Nanobody design against a Streptomyces 4a-hydroxytetrahydrobiopterin dehydratase

The binder, a nanobody, covers a mostly helical surface of 4a-hydroxytetrahydrobiopterin dehydratase from an unclassified Streptomyces. Small and nonpolar side chains line this surface, with charged residues and histidines among them. All structures and outcomes here are computed and have no experimental confirmation.

Target: MPSEPLSQKEIEDRLRELPGWSFEDDRIHRTYRLGSHRAAGAFVAHVCVVQDELNHHSDLTLGYDTVRLAVNSHDAGGRVTEKDFALAERVQALAPAHGAH

Starting binder: EVQLVESGGGLVQPGGSLRLSCAASGRTSDILALGWFRQAPGQEREFVALIIVENDATDYSDSAKGRFTISRDNAKNTVYLQMNSLKPEDTGVYFCAAYVFTPRIQIYWGQGTQVTVSS

The predicted pose of the binder on its target:
């Protein structure tokens, strides 16, 4: 099913339920901080599994003890859609298991 | 390189239990996480459970929560999946996975062990 772009208002409303996530430049994004480089690597590994399961992928950056995600929907003209929020919600739910803040 | 060998699959009646094992060998010091996935006939491989090597934190799929427990034996580089209250829907090939960081994240898979839950 094609995804419909969300309005600015809809994006802001959805972000209220995703602490730490922000909207900028037609992408939603967040940076998670981990307790170590290995923990950040493990978090990236889990996020990759989730992205493949959803068939929806973010720009994912592994730093020393951080992981940044930034995502929008290329099939919606580079706009934010429900698919982007589905990914963000899945990542937010699995983050406590990794000690990600 | 990491090698994974699964065991413990078999035929079991609904409500029964099985314990799967996966022995990891090779460059095991690079393993960040170990997990279990399963694939039913005609379906895509799906996530079941994950354990983080550094701190033993765990995560489960919705279908596994409350019935399955992932654990590991640090000394033996072995991960287990205790499966209780098995249902016919749990039938499939169960694969062990190792998430390895050697400048990039790679996933190594075992060859799988068959679990069949049938009357």

Numbering is sequential along each chain, not an antibody scheme. At the start, the binder's CDR1 lies against target Arg38, Gly41 and Ala42, CDR2 meets Ala39, His46 and His98, CDR3 covers Val44, Ala45, Val49 and Leu62, and the framework reaches Val49 and Glu53. Each round mutates the reference, the best design so far.

Round 1. The modeled complex suggests that p.Leu32Asp with p.Phe101Trp loosens binding. In the reference, Leu32 in CDR1 rests on target Arg38, Gly41 and Ala42, and Phe101 in CDR3 on target Leu62. The variant cannot be placed reliably. Burying a charge against small nonpolar residues may be costly, but the larger ring could also contribute.

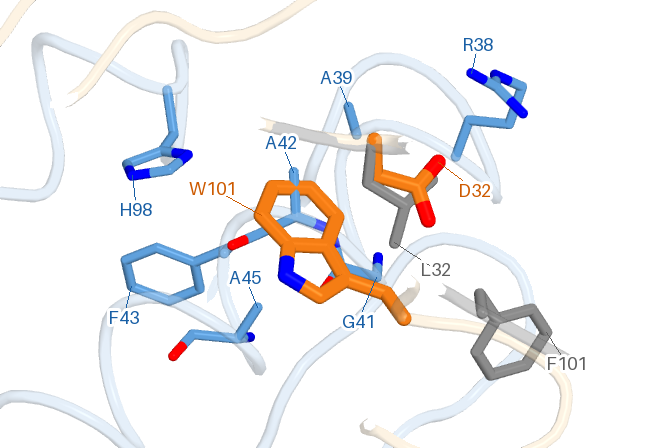
p.Leu32Asp and p.Phe101Trp laid onto the earlier pose near target Arg38, Gly41 and Ala42, with old side chains gray, new ones orange and target residues blue. Throughout, dashed lines are the polar contacts of just the one model drawn; the discussion ignores those that don't recur across predictions.

Round 2. The variant with p.Leu50Ser and p.Ile52Thr is predicted to bind worse than the reference. These CDR2 residues originally lean on target His46 and His98, respectively. The variant's pose is uncertain, perhaps because smaller, polar side chains cover the histidine rings poorly.

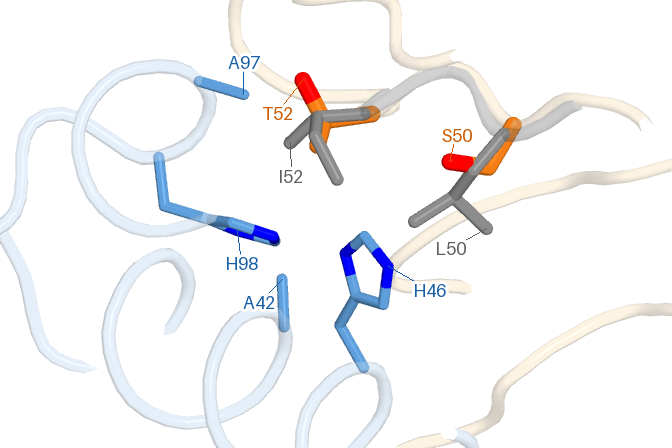
p.Leu50Ser and p.Ile52Thr laid onto the earlier pose, near target His46 and His98.

Round 3. The p.Glu54Asp variant is expected to bind far more tightly than the reference. Glu54 in CDR2 hydrogen-bonds to the backbone of target Ala39, whereas Asp54 lies against target Arg38 and forms a salt bridge with it. The shorter side chain apparently puts the same charge in a better place. This variant becomes the reference.

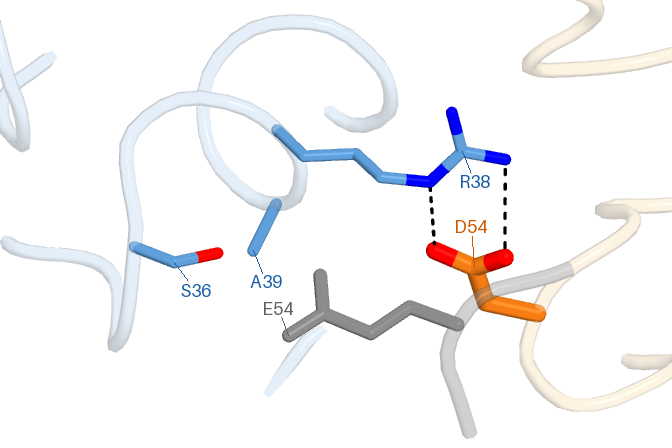
p.Glu54Asp beside target Ser36, Arg38 and Ala39.

Round 4. With p.Val53Thr, the binder likely ranks far below the reference. Both side chains only graze target Arg38 from CDR2. Threonine has much the same shape as valine but adds a hydroxyl, and the contacts do not explain so large a loss.

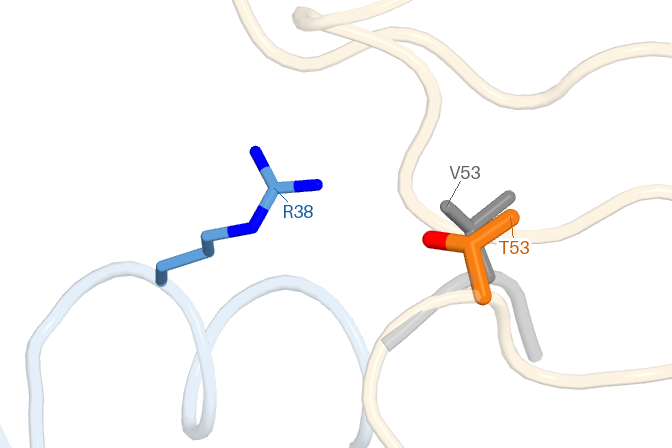
p.Val53Thr beside target Arg38.

Round 5. Predicted affinity after p.Leu32Tyr and p.Ile105Val is greatly reduced. Leu32 fits against target Arg38, Gly41 and Ala42, while Ile105 in CDR3 covers target Gly41, Val44 and Ala45. No dependable pose emerges. Tyrosine may be too bulky so close to the helix, though the shorter valine is not tested separately.

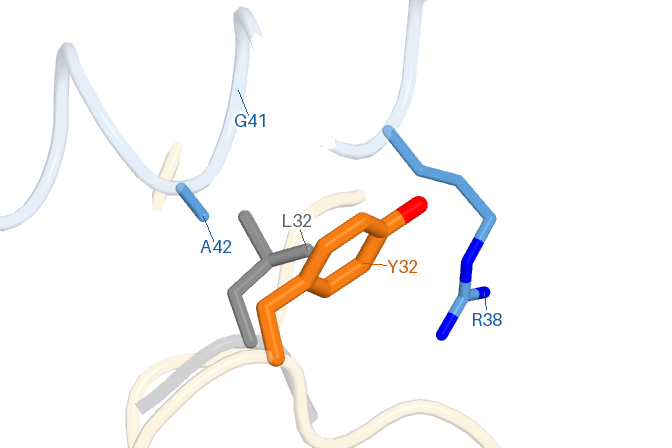
p.Leu32Tyr near target Arg38, Gly41 and Ala42.

Round 6. Modeling suggests that p.Ile31Leu with p.Ile52Ser loosens binding sharply. In the reference, Ile31 in CDR1 makes a backbone hydrogen bond to target Arg38, and Ile52 touches target His98. The variant's placement is unreliable. Serine plausibly gives up nonpolar contact with the histidine, but either mutation could be responsible.

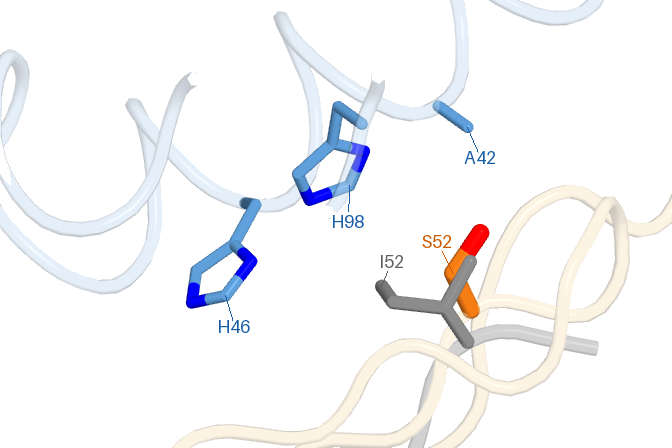
p.Ile52Ser near target Ala42, His46 and His98.

Round 7. The p.Val53Pro variant is predicted to bind about as well as the reference, which stays in place. Proline drops valine's faint contact with target Arg38. Elsewhere, binder Asn55 gains a hydrogen bond to target His98 and binder Ile105 loses touch with target Gly41. The glancing contact from position 53 seems dispensable.

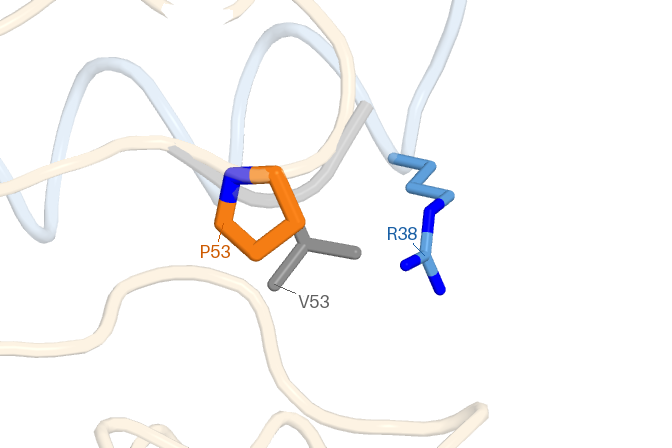
p.Val53Pro beside target Arg38.

Round 8. The variant with p.Asn55Phe and p.Ile105Ser is expected to bind less tightly than the reference. Asn55 in CDR2 hydrogen-bonds to the backbone of target Ala97; phenylalanine cannot, and rests on target Ala39 and His98 instead. Ser105 loses isoleucine's contacts with target Gly41, Val44 and Ala45. The ring's new contacts apparently fail to offset what the pair gives up.

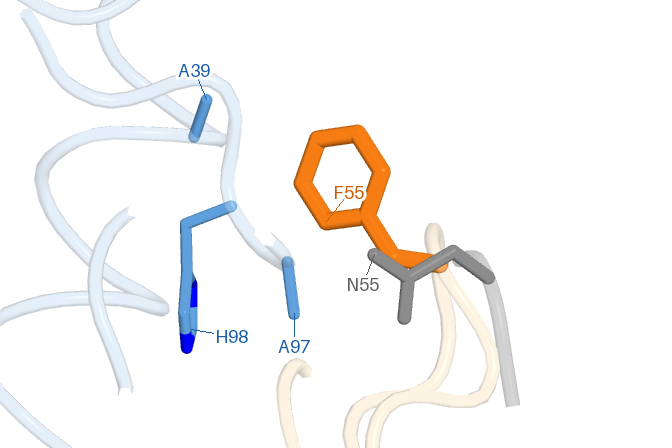
p.Asn55Phe among target Ala39, Ala97 and His98.

Round 9. With p.Ile52Tyr, the binder likely falls far below the reference. Isoleucine sits against target His98, and with tyrosine the complex has no well-defined arrangement. This single mutation suggests that there is little room for a large ring. Together with the serine and threonine variants, it points to a preference for a medium-sized aliphatic side chain.

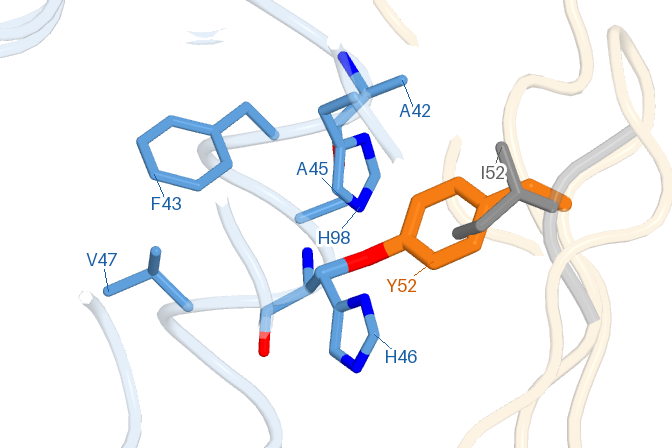
p.Ile52Tyr near target Ala42, Phe43, His46 and His98.

Round 10. Computed affinity after p.Asp59Ser and p.Tyr99Val drops steeply. Asp59 in CDR2 touches and hydrogen-bonds to target His46 and forms a salt bridge with target Arg90. Tyr99 in CDR3 covers target Ala45 and Val49. The variant has no trustworthy pose, and the lost charge, the lost ring or both may be the cause.

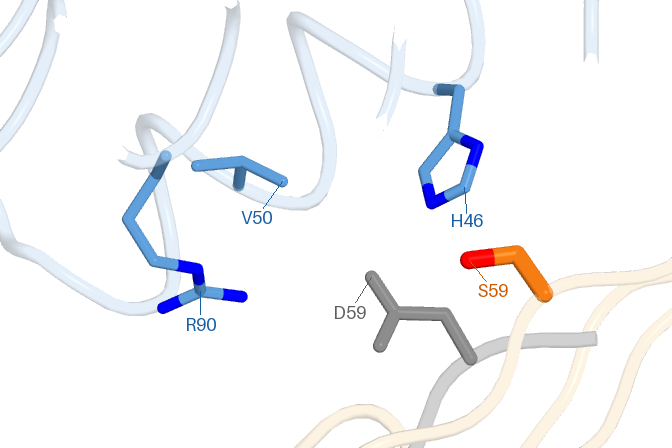
p.Asp59Ser near target His46, Val50 and Arg90.

Round 11. The modeled complex suggests that p.Ile31Leu with p.Phe101Trp greatly weakens binding. Leu31 keeps the backbone hydrogen bond to target Arg38. Trp101 retains phenylalanine's contacts with target His37 and Leu62 and adds Gly41. However, binder Ser29 loses its backbone hydrogen bond to target Arg38, so a disturbed CDR1 may outweigh the extra contact.

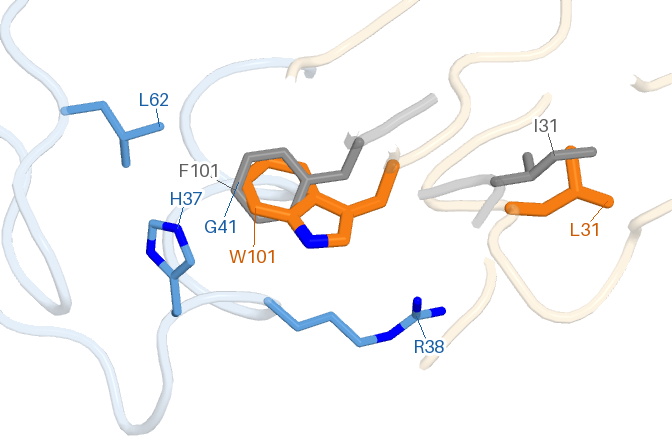
p.Ile31Leu and p.Phe101Trp with target His37, Arg38, Gly41 and Leu62.

Round 12. The variant with p.Tyr99Phe and p.Pro103Asp is predicted to bind better and becomes the reference. Phe99 covers target Ala45 and Val49 as tyrosine does, and a ring without a hydroxyl may suit this nonpolar patch. Position 103 in CDR3 has no persistent target contact before or after. Binder Phe101 now also reaches target Arg38 and Gly41, hinting at a loop adjustment that either mutation could cause.

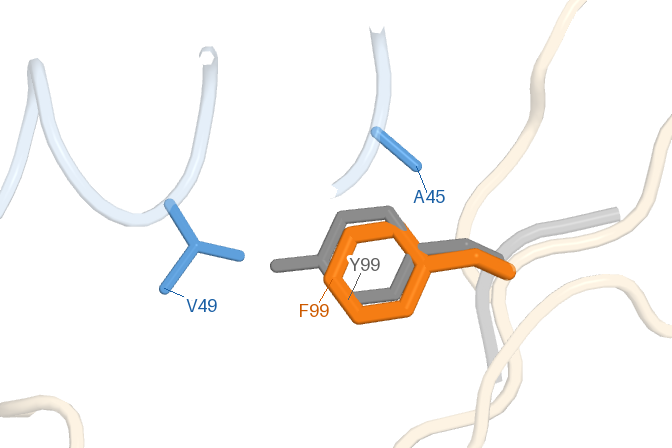
p.Tyr99Phe against target Ala45 and Val49.

Round 13. The variant with p.Val53Ile and p.Asp54Ser is expected to bind far less tightly than the reference. Neither new residue keeps a steady hold on the target. The Asp54 salt bridge to target Arg38 disappears, as do valine's light touch and the Ile31 backbone hydrogen bond to that arginine. The missing charge is a likely cause, although round 4 shows that position 53 can matter too.

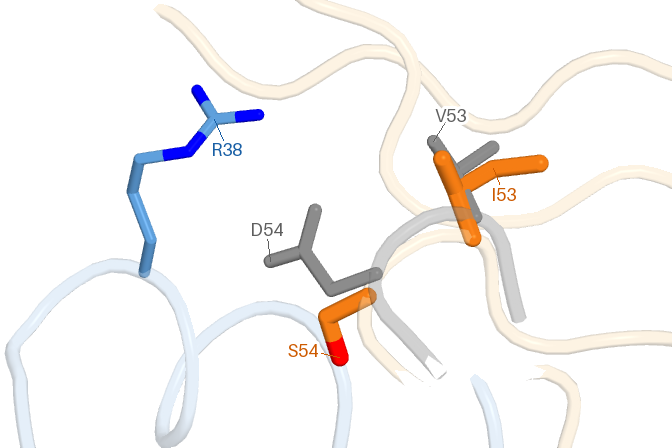
p.Val53Ile and p.Asp54Ser beside target Arg38.

Round 14. With p.Leu32Ser and p.Asp59Gln, the binder likely ranks far beneath the reference, and its position on the target is uncertain. Serine is probably too small to replace leucine against target Arg38, Gly41 and Ala42. Glutamine is neutral and longer than the aspartate that hydrogen-bonds to target His46. Their separate effects are unknown.

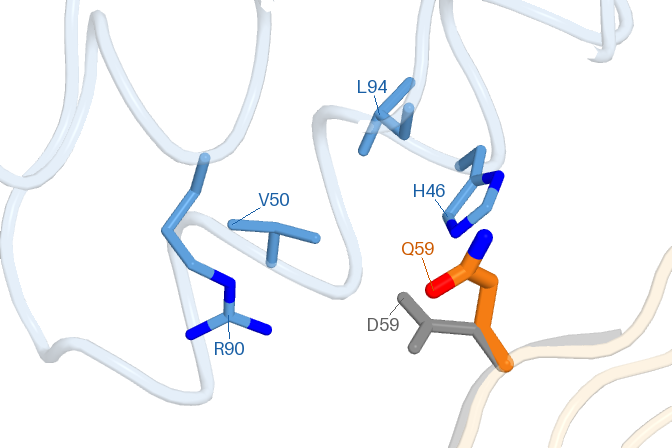
p.Asp59Gln laid onto the earlier pose, near target His46, Val50, Arg90 and Leu94.

Round 15. Predicted affinity after p.Ala33Leu and p.Ile107Arg improves, and both are carried forward. Neither original residue holds a contact with the target. Leu33 in CDR1 reaches target Ala45 and His46, while Arg107 in CDR3 just brushes target Asp52. Binder Phe37 and Ile52 also gain contacts with target Val49 and Ala97, respectively. Leucine plausibly fills a gap, though the arginine may help too.

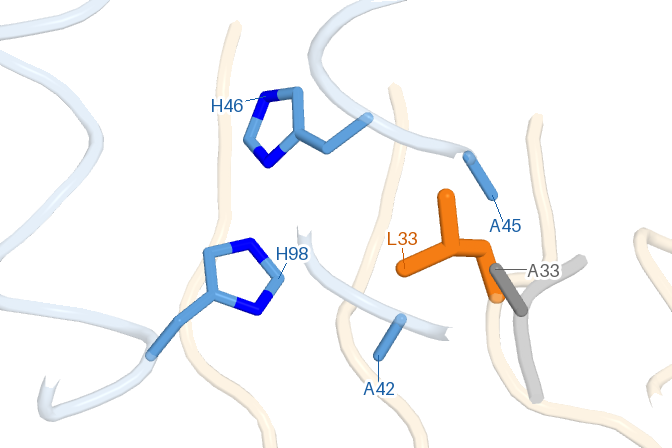
p.Ala33Leu near target Ala42, Ala45, His46 and His98.

Round 16. Modeling suggests that p.Asp30Ser with p.Phe101Leu leaves binding about the same, so the reference is kept. Position 30 in CDR1 skims target Arg38 with either side chain. Leu101 keeps target His37 and Arg38 but loses Gly41 and Leu62. Neither the charge at 30 nor the ring at 101 appears essential.

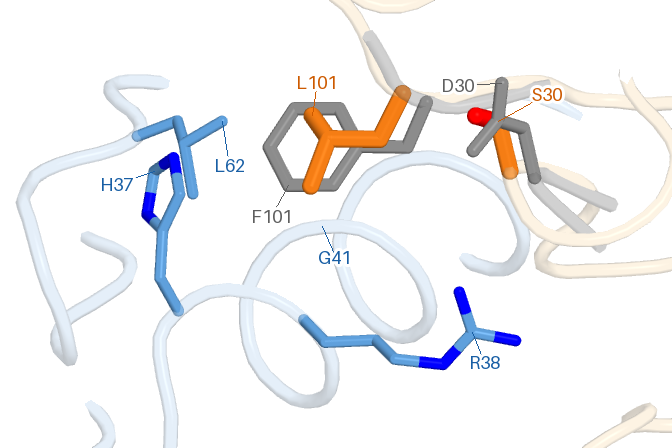
p.Asp30Ser and p.Phe101Leu with target His37, Arg38, Gly41 and Leu62.

Round 17. The variant with p.Leu33Phe and p.Asp54Asn is predicted to bind worse. Phe33 keeps target Ala45 and His46 and adds Val49, while neutral Asn54 loses the salt bridge and contact with target Arg38. Binder Ile105 gains target Ala45, but binder Leu32, Ile52 and Phe99 lose target Gly41, Ala97 and Ala45, respectively. Crowding by the ring and the missing charge are both plausible causes.

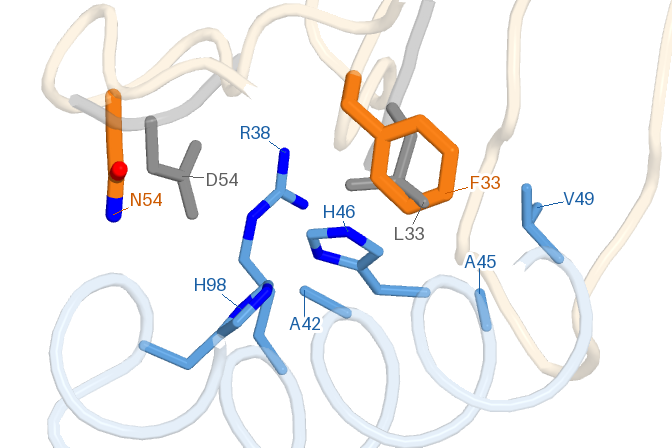
p.Leu33Phe and p.Asp54Asn with target Arg38, Ala45, His46 and Val49.

Round 18. The variant with p.Phe101Leu and p.Ile105Ala is expected to bind about as tightly as the reference and is not adopted. Leu101 holds target His37 and Gly41 but not Arg38 or Leu62, and Ala105 gives up target Gly41 and Val44. This part of CDR3 seems to tolerate smaller nonpolar residues.

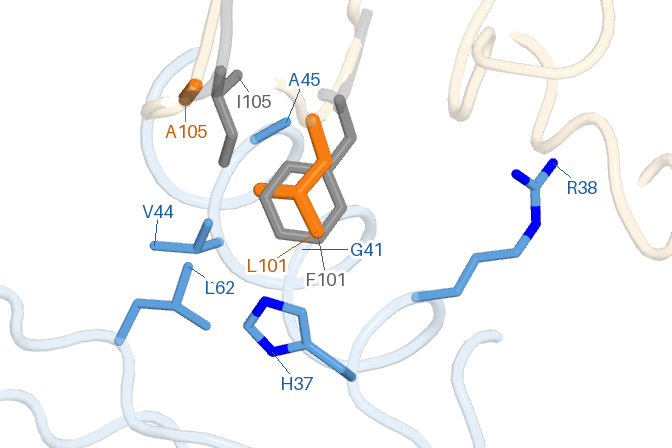
p.Phe101Leu and p.Ile105Ala with target His37, Gly41, Val44 and Leu62.

The best design overall comes from round 15 and carries p.Ala33Leu, p.Glu54Asp, p.Tyr99Phe, p.Pro103Asp and p.Ile107Arg. It is predicted to bind far better than the starting binder, with a confidently modeled interface.

Final binder: EVQLVESGGGLVQPGGSLRLSCAASGRTSDILLLGWFRQAPGQEREFVALIIVDNDATDYSDSAKGRFTISRDNAKNTVYLQMNSLKPEDTGVYFCAAFVFTDRIQRYWGQGTQVTVSS

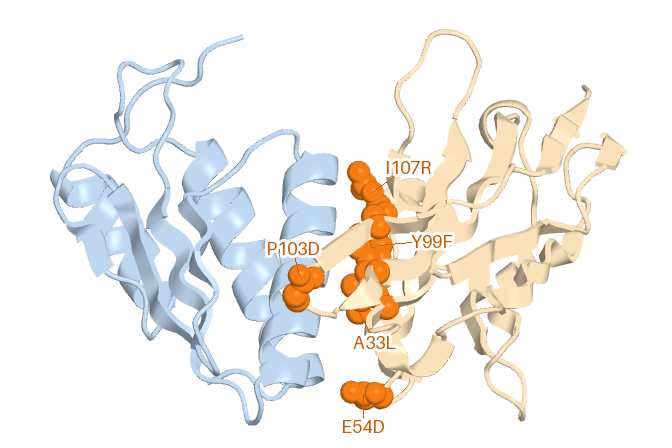
The whole final complex, with the target pale blue, the binder pale orange and the side chains that differ from the start as orange spheres.

The predictions favor a binder that pairs the target's arginines with short acidic side chains and covers the helix between them with nonpolar ones. The clearest case is binder Asp54 at target Arg38, which also takes backbone hydrogen bonds from binder Ser29 and Ile31. Binder Asp59 engages target His46 and Arg90, and binder Asn55 bonds to the backbone of target Ala97, though neither is tested alone.

For the nonpolar cover, the predictions favor medium-sized aliphatic residues at binder positions 32, 33, 50 and 52, facing target Gly41, Ala42, Ala45, His46 and His98. They also favor phenylalanine at 99 over target Ala45 and Val49, with framework Phe37 and Phe47 alongside. Much of this evidence comes from paired mutations. Binder positions 101 and 105 accept leucine and alanine at little predicted cost.

The substitutions to avoid on their own evidence are tyrosine at binder position 52 and threonine at 53. Paired mutations also argue against removing the charge at 54 or 59, putting polar residues at 32, 50 or 52, and adding bulkier rings at 32, 33 or 101.